The surface that the binder covers is made mostly of strands and their neighbouring loops. It belongs to a SiaC family regulatory phosphoprotein domain-containing protein from Ekhidna, and the binder is a nanobody that meets it with all three CDR loops and part of the framework.

Target sequence: MSENEDVIPSVRFNPSTGLLKIEGRSAMRDVQDFYLPIIEQVKNTTVPTFIVEIKLEHFDTGTMKCLFLLMKELKEKQAMGAMIMVRWFSEAGDEDHRELGEDLESRSDLKFNYVSK

Starting binder sequence: DVQLVESGGGLVQAGGSLRLSCAASGFTFGDDMMYWGRQAPGKGREWVSGINDNGDDTAYASSVKGRFTISRDNAKNTLYLQMNNLKPEDTALYYCVKAQITFDRETGETDVEYYWGQGTQVTVSS

Folding the sequences together gives this model.
Amino acid sequence: MSENEDVIPSVRFNPSTGLLKIEGRSAMRDVQDFYLPIIEQVKNTTVPTFIVEIKLEHFDTGTMKCLFLLMKELKEKQAMGAMIMVRWFSEAGDEDHRELGEDLESRSDLKFNYVSK
Amino acid sequence: DVQLVESGGGLVQAGGSLRLSCAASGFTFGDDMMYWGRQAPGKGREWVSGINDNGDDTAYASSVKGRFTISRDNAKNTLYLQMNNLKPEDTALYYCVKAQITFDRETGETDVEYYWGQGTQVTVSS
Repeated sequence: MSENEDVIPSVRFNPSTGLLKIEGRSAMRDVQDFYLPIIEQVKNTTVPTFIVEIKLEHFDTGTMKCLFLLMKELKEKQAMGAMIMVRWFSEAGDEDHRELGEDLESRSDLKFNYVSK
Repeated sequence: DVQLVESGGGLVQAGGSLRLSCAASGFTFGDDMMYWGRQAPGKGREWVSGINDNGDDTAYASSVKGRFTISRDNAKNTLYLQMNNLKPEDTALYYCVKAQITFDRETGETDVEYYWGQGTQVTVSS
């Protein structure tokens, strides 16, 4: 991949249901410009449940920091009485990818569901 | 038909207690996540507490934690909210809510639908 070409995931957020899907590959400069607006939408949403599906086949360190910021916002929603369901997708047998999810889970103090593709 | 009927609201003095009930019908109660929400006069809705299908995972808003307890009796298809040490700021219309979450393995789609009760009024006088 050329250094001048960002790889941007598909992101779908339904504020009526609390369903957030982040899917594809995420490697970009200015990563916060992409993710912070999504985090702000979550912050401004009041629903009983947030369901967050993380289907990232490839992502960089900047993306990982933004995912942590998203988890912090979800933790705030939990403290407001919402239930949080994070679904972390990985390929079967990809232990390194799953370990990244487990690291994020541990740091965020949320429970993740691990889903094999 | 999904039906959620709240009861147990009323007028109570600050420091008092109330127990809300939500009678559920028209679905398999034990399979769903359930919630209590509230809406105070002139304010937006806020979520108060949630509970998963078997009752072993719960969430509470910081403003009610330690004072309110969510529970469910799946044999009676009933959701409860025990409210202790009530404060005037707890005055609100309290709603029972269920989430129906569907994971379609063939399409990879997730769908969420919420069903709301009509609410029961809780008024806490100073």

Residues are numbered sequentially along each chain, not by an antibody scheme. Nothing here is measured: every structure is computed, and every effect on binding is a prediction drawn from the modelled interface. Each variant is made from and compared with the parent sequence, the best design up to that point. Replacements are always in the binder.

Should G108D be avoided? No, it is predicted to boost binding. In CDR3, G108 only grazes the target's K55. The aspartate forms a salt bridge with that lysine, and its backbone hydrogen-bonds to the target's K21, while the binder's A59 gains contact with the target's M83. A negative charge beside a lysine is the likely source of the gain. D108 joins the parent sequence.

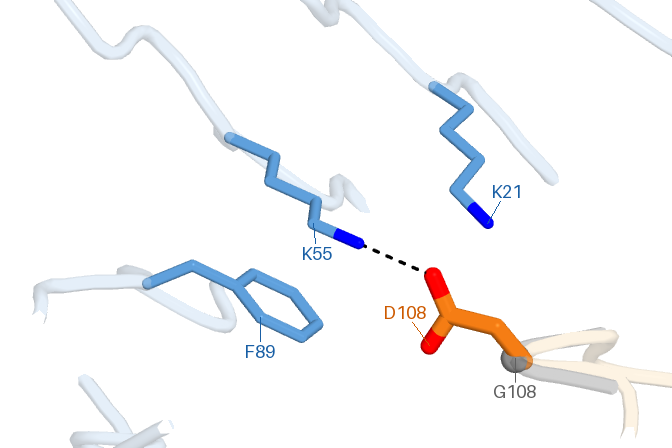
G108D near the target's K21, K55 and F89, with the old side chain in gray, the new one in orange and target residues in blue. These views use one predicted model apiece and draw its polar contacts as dashes; a bond that most other predictions lack is treated as absent in the text.

Is predicted binding lower or higher after Y35W, N52S and Y114L? Lower. In CDR1, Y35 packs against the target's P48 and M83 and hydrogen-bonds to T49; tryptophan keeps only P48. In CDR3, Y114 lies against the target's T17 and P48 and hydrogen-bonds to the backbone of T17 and T49, whereas leucine merely brushes S16. Position 52 in CDR2 stays marginal. Losing the tyrosines' hydrogen bonds plausibly hurts, though the blame cannot be divided. The parent sequence stands.

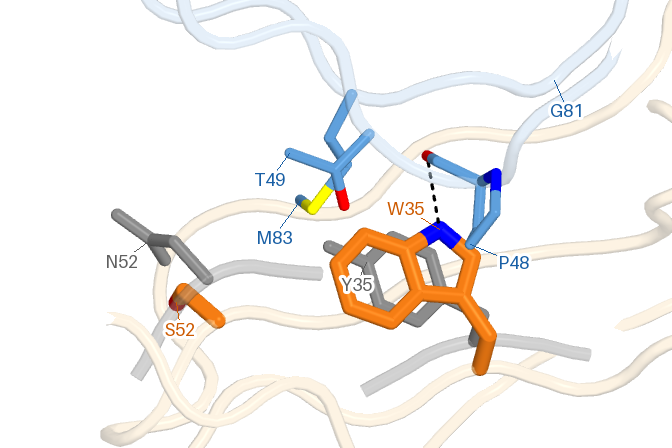
Y35W and N52S, shown with the target's P48, T49, G81 and M83.

Is the interaction likely to be reinforced by G50Y, I51Y and N52Y? No, it is likely left as is. All three CDR2 positions start at the fringe of the target's M83. Y50 now packs against it, but the other two tyrosines find no lasting partner, and the binder's Y35, D57 and A59 lose their hold on it. The new ring seems to substitute for existing contacts. None of these replacements is kept.

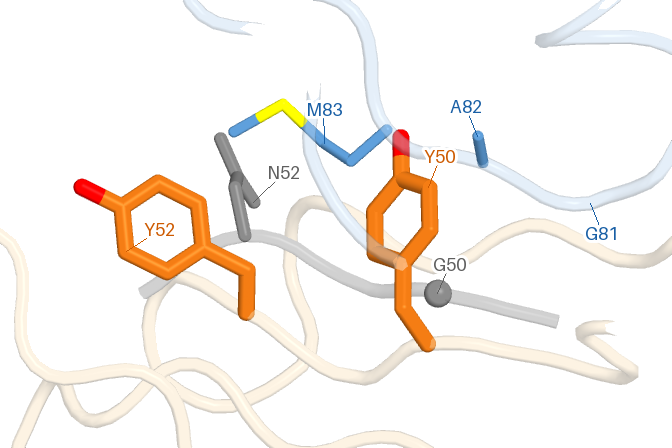
G50Y and N52Y beside the target's G81, A82 and M83.

What is the expected affinity change for the variant with Y35K and E109T? A large decrease. The replacements remove the ring that sits on the target's P48 and M83, along with the CDR3 glutamate that pairs with the target's R12. The complex can no longer be modelled with confidence, so the new contacts are unknown. Lysine is a poor match for a nonpolar patch, but either change could be responsible, and both are dropped.

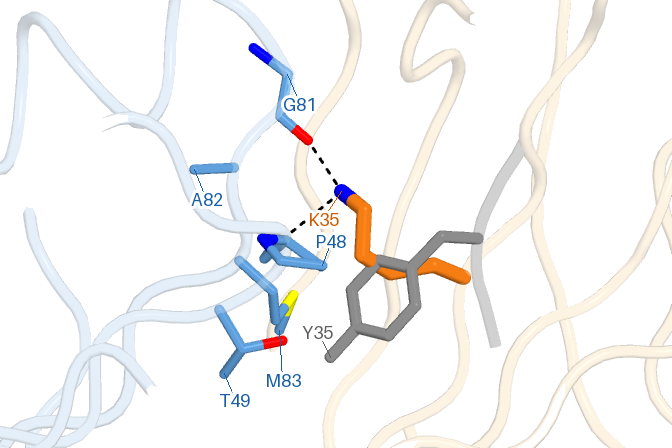
Y35K with the target's P48, T49, G81, A82 and M83.

If the binder carried A99V, would its predicted binding get stronger? No, it would weaken instead. A99, at the base of CDR3, lightly touches the target's T49, and valine makes no lasting contact. The binder's T110 gains a hydrogen bond to the target's R87, but its S62, D108 and Y114 each lose one. The branched side chain may nudge the loop in this setting. The parent sequence keeps alanine.

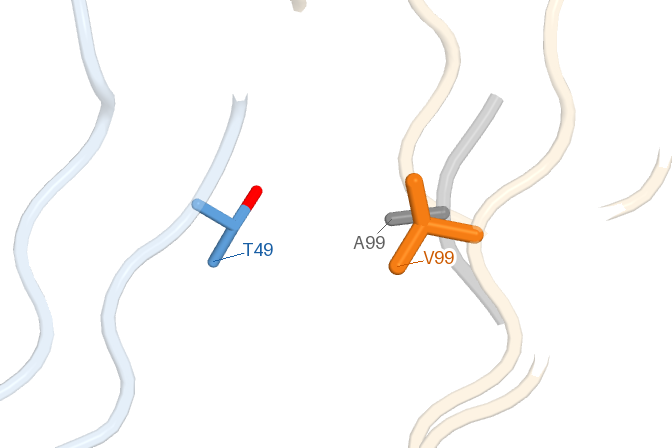
A99V next to the target's T49.

What is the expected binding outcome of Y114K? Probably greatly diminished binding. Tyrosine offers a flat surface to the target's T17 and P48 and bonds to the nearby backbone. With lysine, no reliable placement of the binder emerges. A flexible, positively charged chain apparently cannot stand in for the ring here, and the variant is set aside.

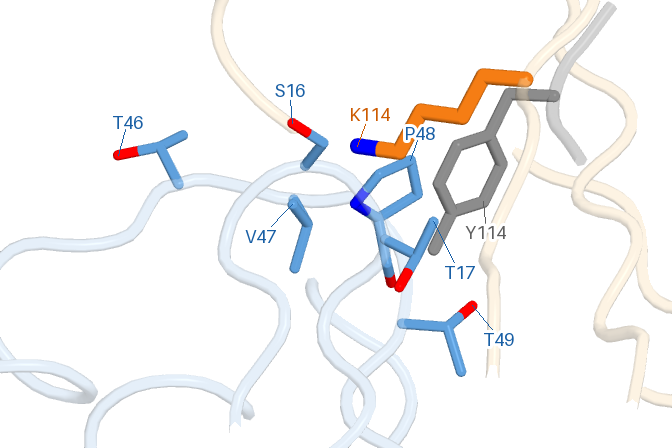
Y114K laid onto the earlier design's pose, with the target's S16, T17 and T46 to T49.

Should F103I with D108Q be avoided? Yes, predicted binding drops sharply. In CDR3, F103 rests on the target's M85 and R87, while the smaller isoleucine scarcely reaches R87. Q108 hydrogen-bonds to R87 but gives up the salt bridge with the target's K55 and the backbone bond to K21. Aromatic packing and charge pairing vanish together, so either may explain the loss. The parent sequence is unchanged.

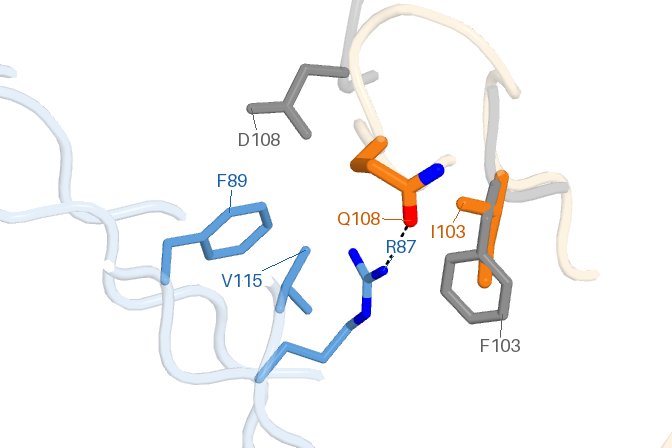
D108Q and F103I near the target's R87, F89 and V115, with the old binder laid onto the new pose.

Is predicted binding lower or higher after D108S and Y114V? Much lower. Serine has no charge to offer the target's K55, and valine has neither the reach nor the polar group that tyrosine brings to the area around the target's T17 and T49. The modelled arrangement is too uncertain to read contacts from. Weakening two separate parts of CDR3 at once is a plausible cause, and neither replacement is retained.

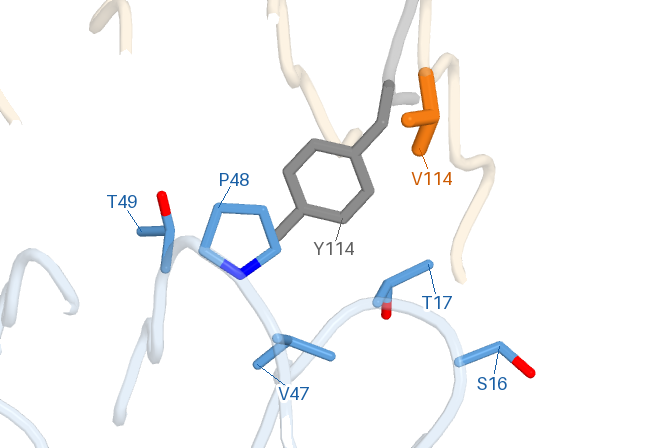
Y114V laid onto the earlier design's pose, with the target's S16, T17, V47, P48 and T49.

Is the interaction likely to be reinforced by G50W and R105N? Yes, it is likely reinforced. Where G50 hardly meets the target, tryptophan packs against its M83, taking over from the binder's D57 and A59. In CDR3, R105 has no steady partner, whereas N105 hydrogen-bonds through its backbone to the target's K117. A broad ring suits methionine, and removing a positive charge near a lysine may also help. The two effects cannot be separated, and both replacements enter the parent sequence.

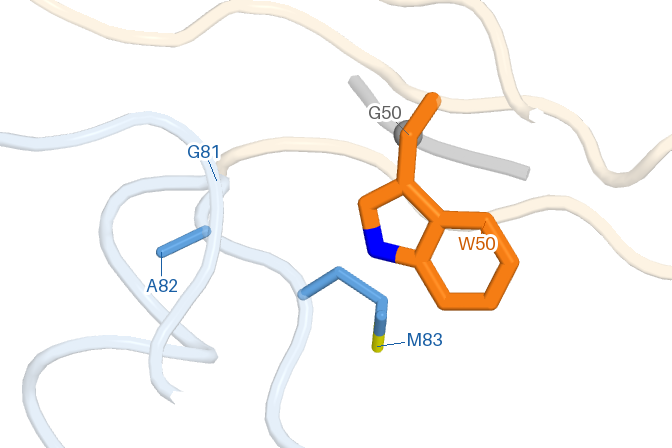
G50W beside the target's G81, A82 and M83.

What is the expected affinity change for the Y114N variant? A decrease. In this parent sequence, Y114 packs against the target's T17, P48 and T49 and bonds to the backbone of both threonines. Asparagine retains only the contact with P48, presumably because it is too short to span the same area. Tyrosine stays.

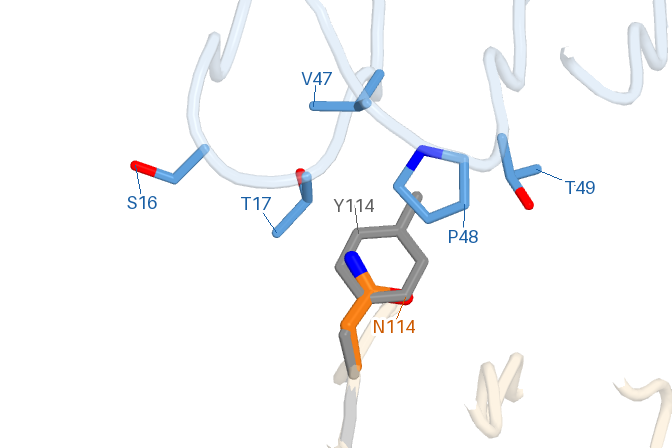
Y114N among the target's S16, T17, V47, P48 and T49.

If the binder carried M33I and Y114N, would its predicted binding get stronger? No, it would weaken greatly instead. In CDR1, isoleucine packs against the target's M83 just as methionine does. N114 again holds only the target's P48, and the framework residue W47 loses contact with the target's T46. The contacts do little to explain why this drop exceeds that of Y114N alone. The variant is discarded.

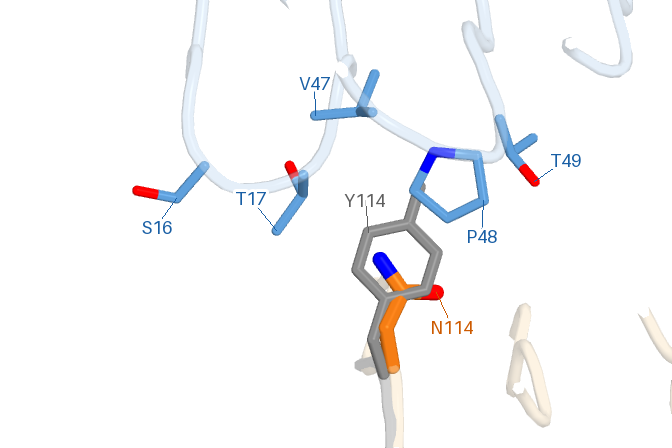
Y114N in this variant, with the target's S16, T17, V47, P48 and T49.

What is the expected binding outcome of M33I alone? Probably unchanged binding. Either nonpolar side chain lies against the target's M83, and the loss of a hydrogen bond between the binder's T110 and the target's R87 appears to cost little. A replacement that is neutral alone can thus be harmful in company, as the previous variant suggests. The parent sequence keeps methionine.

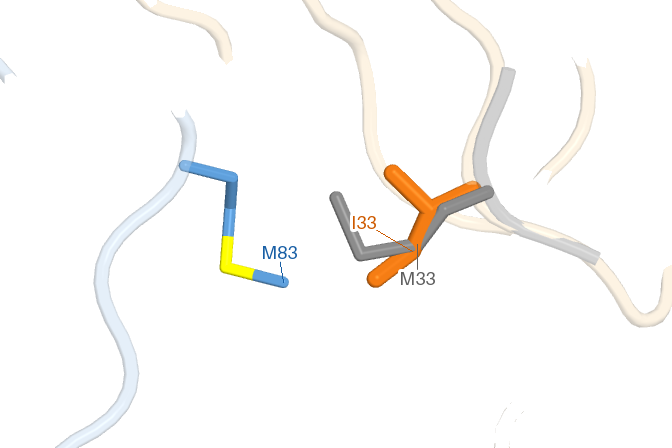
M33I against the target's M83.

Should I101S be avoided? Yes, predicted binding drops steeply. The binder's I101, in CDR3, packs against I51 on a target strand. With serine, the binder has no dependable modelled position. Since this is the only replacement, the nonpolar bulk at 101 seems essential, whether for that contact or for the shape of the loop. Isoleucine remains.

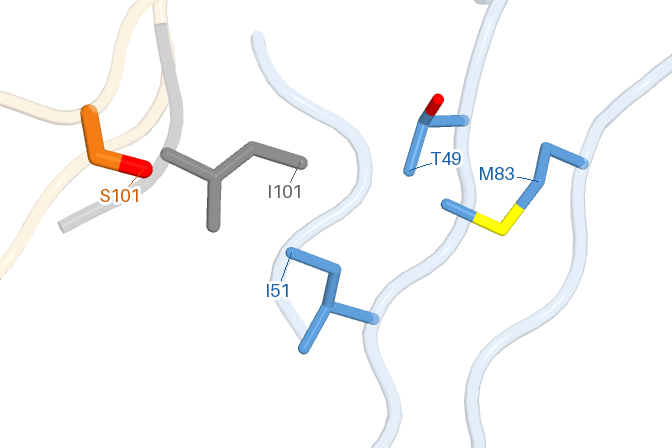
I101S laid onto the earlier design's pose, with the target's T49, I51 and M83.

Is predicted binding lower or higher after A99V, D111T and Y114N? Higher. These CDR3 residues make modest contacts: V99 grazes the target's T49 and T111 its L19, where neither predecessor had a steady partner. N114 trades the tyrosine's contacts for a hydrogen bond to the backbone of the target's S16.

More changes elsewhere. The binder's M33 now packs against the target's T49, and W50 adds contact with P48 and a hydrogen bond to the backbone of G81, while the binder's Y35 lets go of T49 and M83. A99V and Y114N were each unfavorable alone, so the gain probably reflects a joint resettling of the interface; D111T is never tested separately. All three pass into the parent sequence.

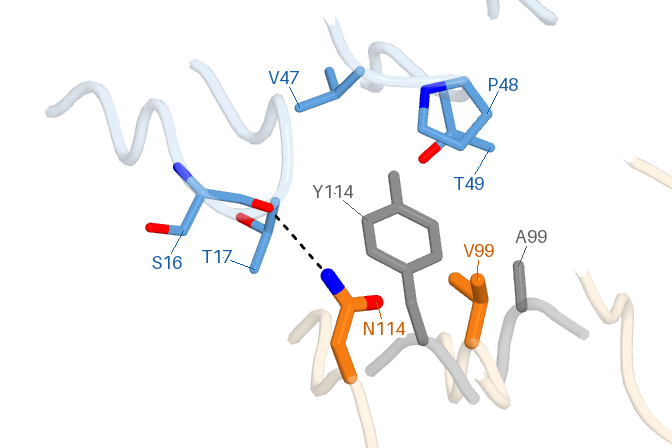
Y114N and A99V with the target's S16, T17, V47, P48 and T49.

Is the interaction likely to be reinforced by Y35S and F103D? No, it is likely severely undermined. Serine gives up the packing of Y35 on the target's P48 and only skims M83. Aspartate abandons the contacts of F103 with the target's M85 and R87 and lands near its E53, where like charges would repel. The binder shifts, and its W47 loses the target's V47. Both replacements plausibly contribute, and neither is kept.

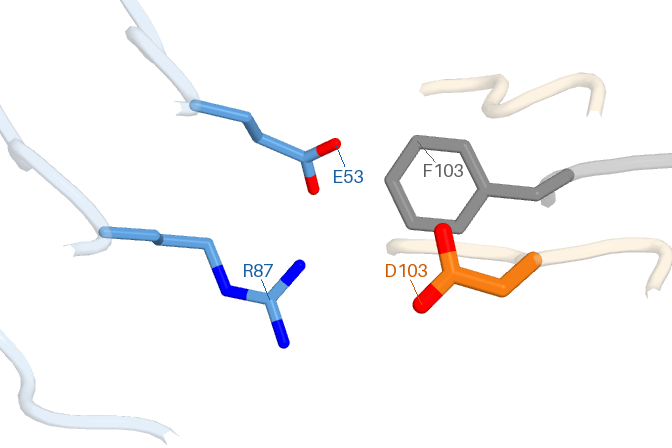
F103D near the target's E53 and R87, with the old binder laid onto the new pose.

What is the expected affinity change for the variant with M33W and E113Y? A large decrease. M33 packs against the target's T49, but tryptophan lies on M83 instead. Position 113 in CDR3 has no lasting target contact with either side chain. Despite some new contacts elsewhere, the binder's W50 loses the target's P48 and G81, and A59 also loses G81. The bulky W33 may crowd W50, though an indirect effect of E113Y cannot be excluded. The parent sequence holds.

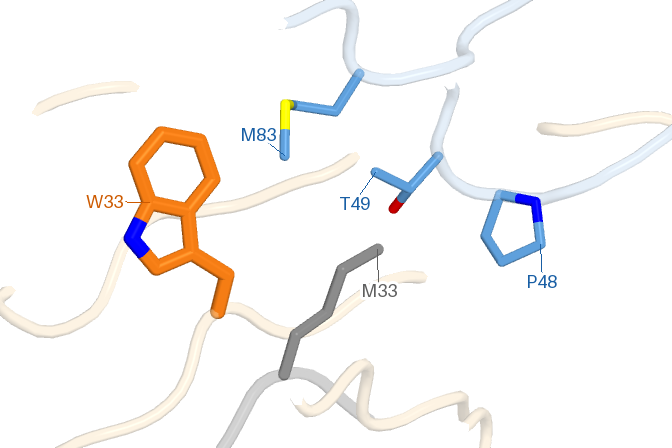
M33W with the target's P48, T49 and M83.

The best design overall carries G50W, A99V, R105N, G108D, D111T and Y114N. It is predicted to bind far better than the starting design, and its interface is modelled with confidence.

Final binder sequence: DVQLVESGGGLVQAGGSLRLSCAASGFTFGDDMMYWGRQAPGKGREWVSWINDNGDDTAYASSVKGRFTISRDNAKNTLYLQMNNLKPEDTALYYCVKVQITFDNETDETTVENYWGQGTQVTVSS

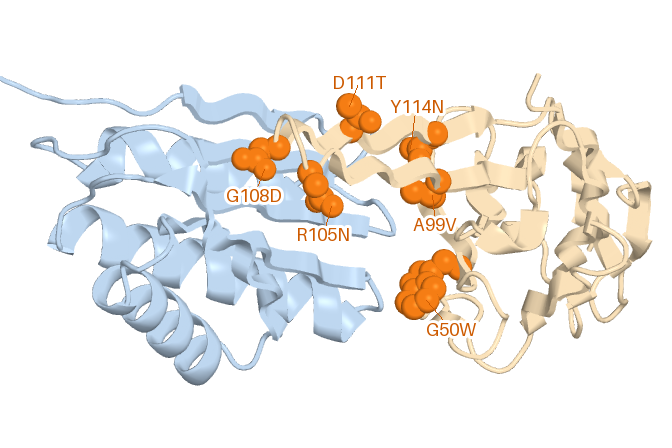
The final complex, with the target in pale blue, the binder in pale orange and the side chains that differ from the start as orange spheres.

The predictions favor aromatic cover for the target's V47, P48, G81 and M83, supplied by the binder's Y35, W47 and W50, with a moderately sized nonpolar residue at 33. Along the target's strands, they favor nonpolar bulk at binder position 101 against I51 and a ring at 103 against M85 and R87. The target's lysines suit acidic partners: the binder's D108 pairs with K55 and K117, and E109 with K21, while the neutral N105 and T110 add hydrogen bonds.

Position 114 depends on its surroundings: tyrosine is preferred, except that asparagine does well alongside V99 and T111. The predictions argue against lysine at 114 and serine at 101. Less directly, since these replacements came in combinations, they also discourage losing the tyrosine at 35 or the charge at 108, placing tryptophan at 33 alongside W50, and putting an acid at 103, close to the target's E53.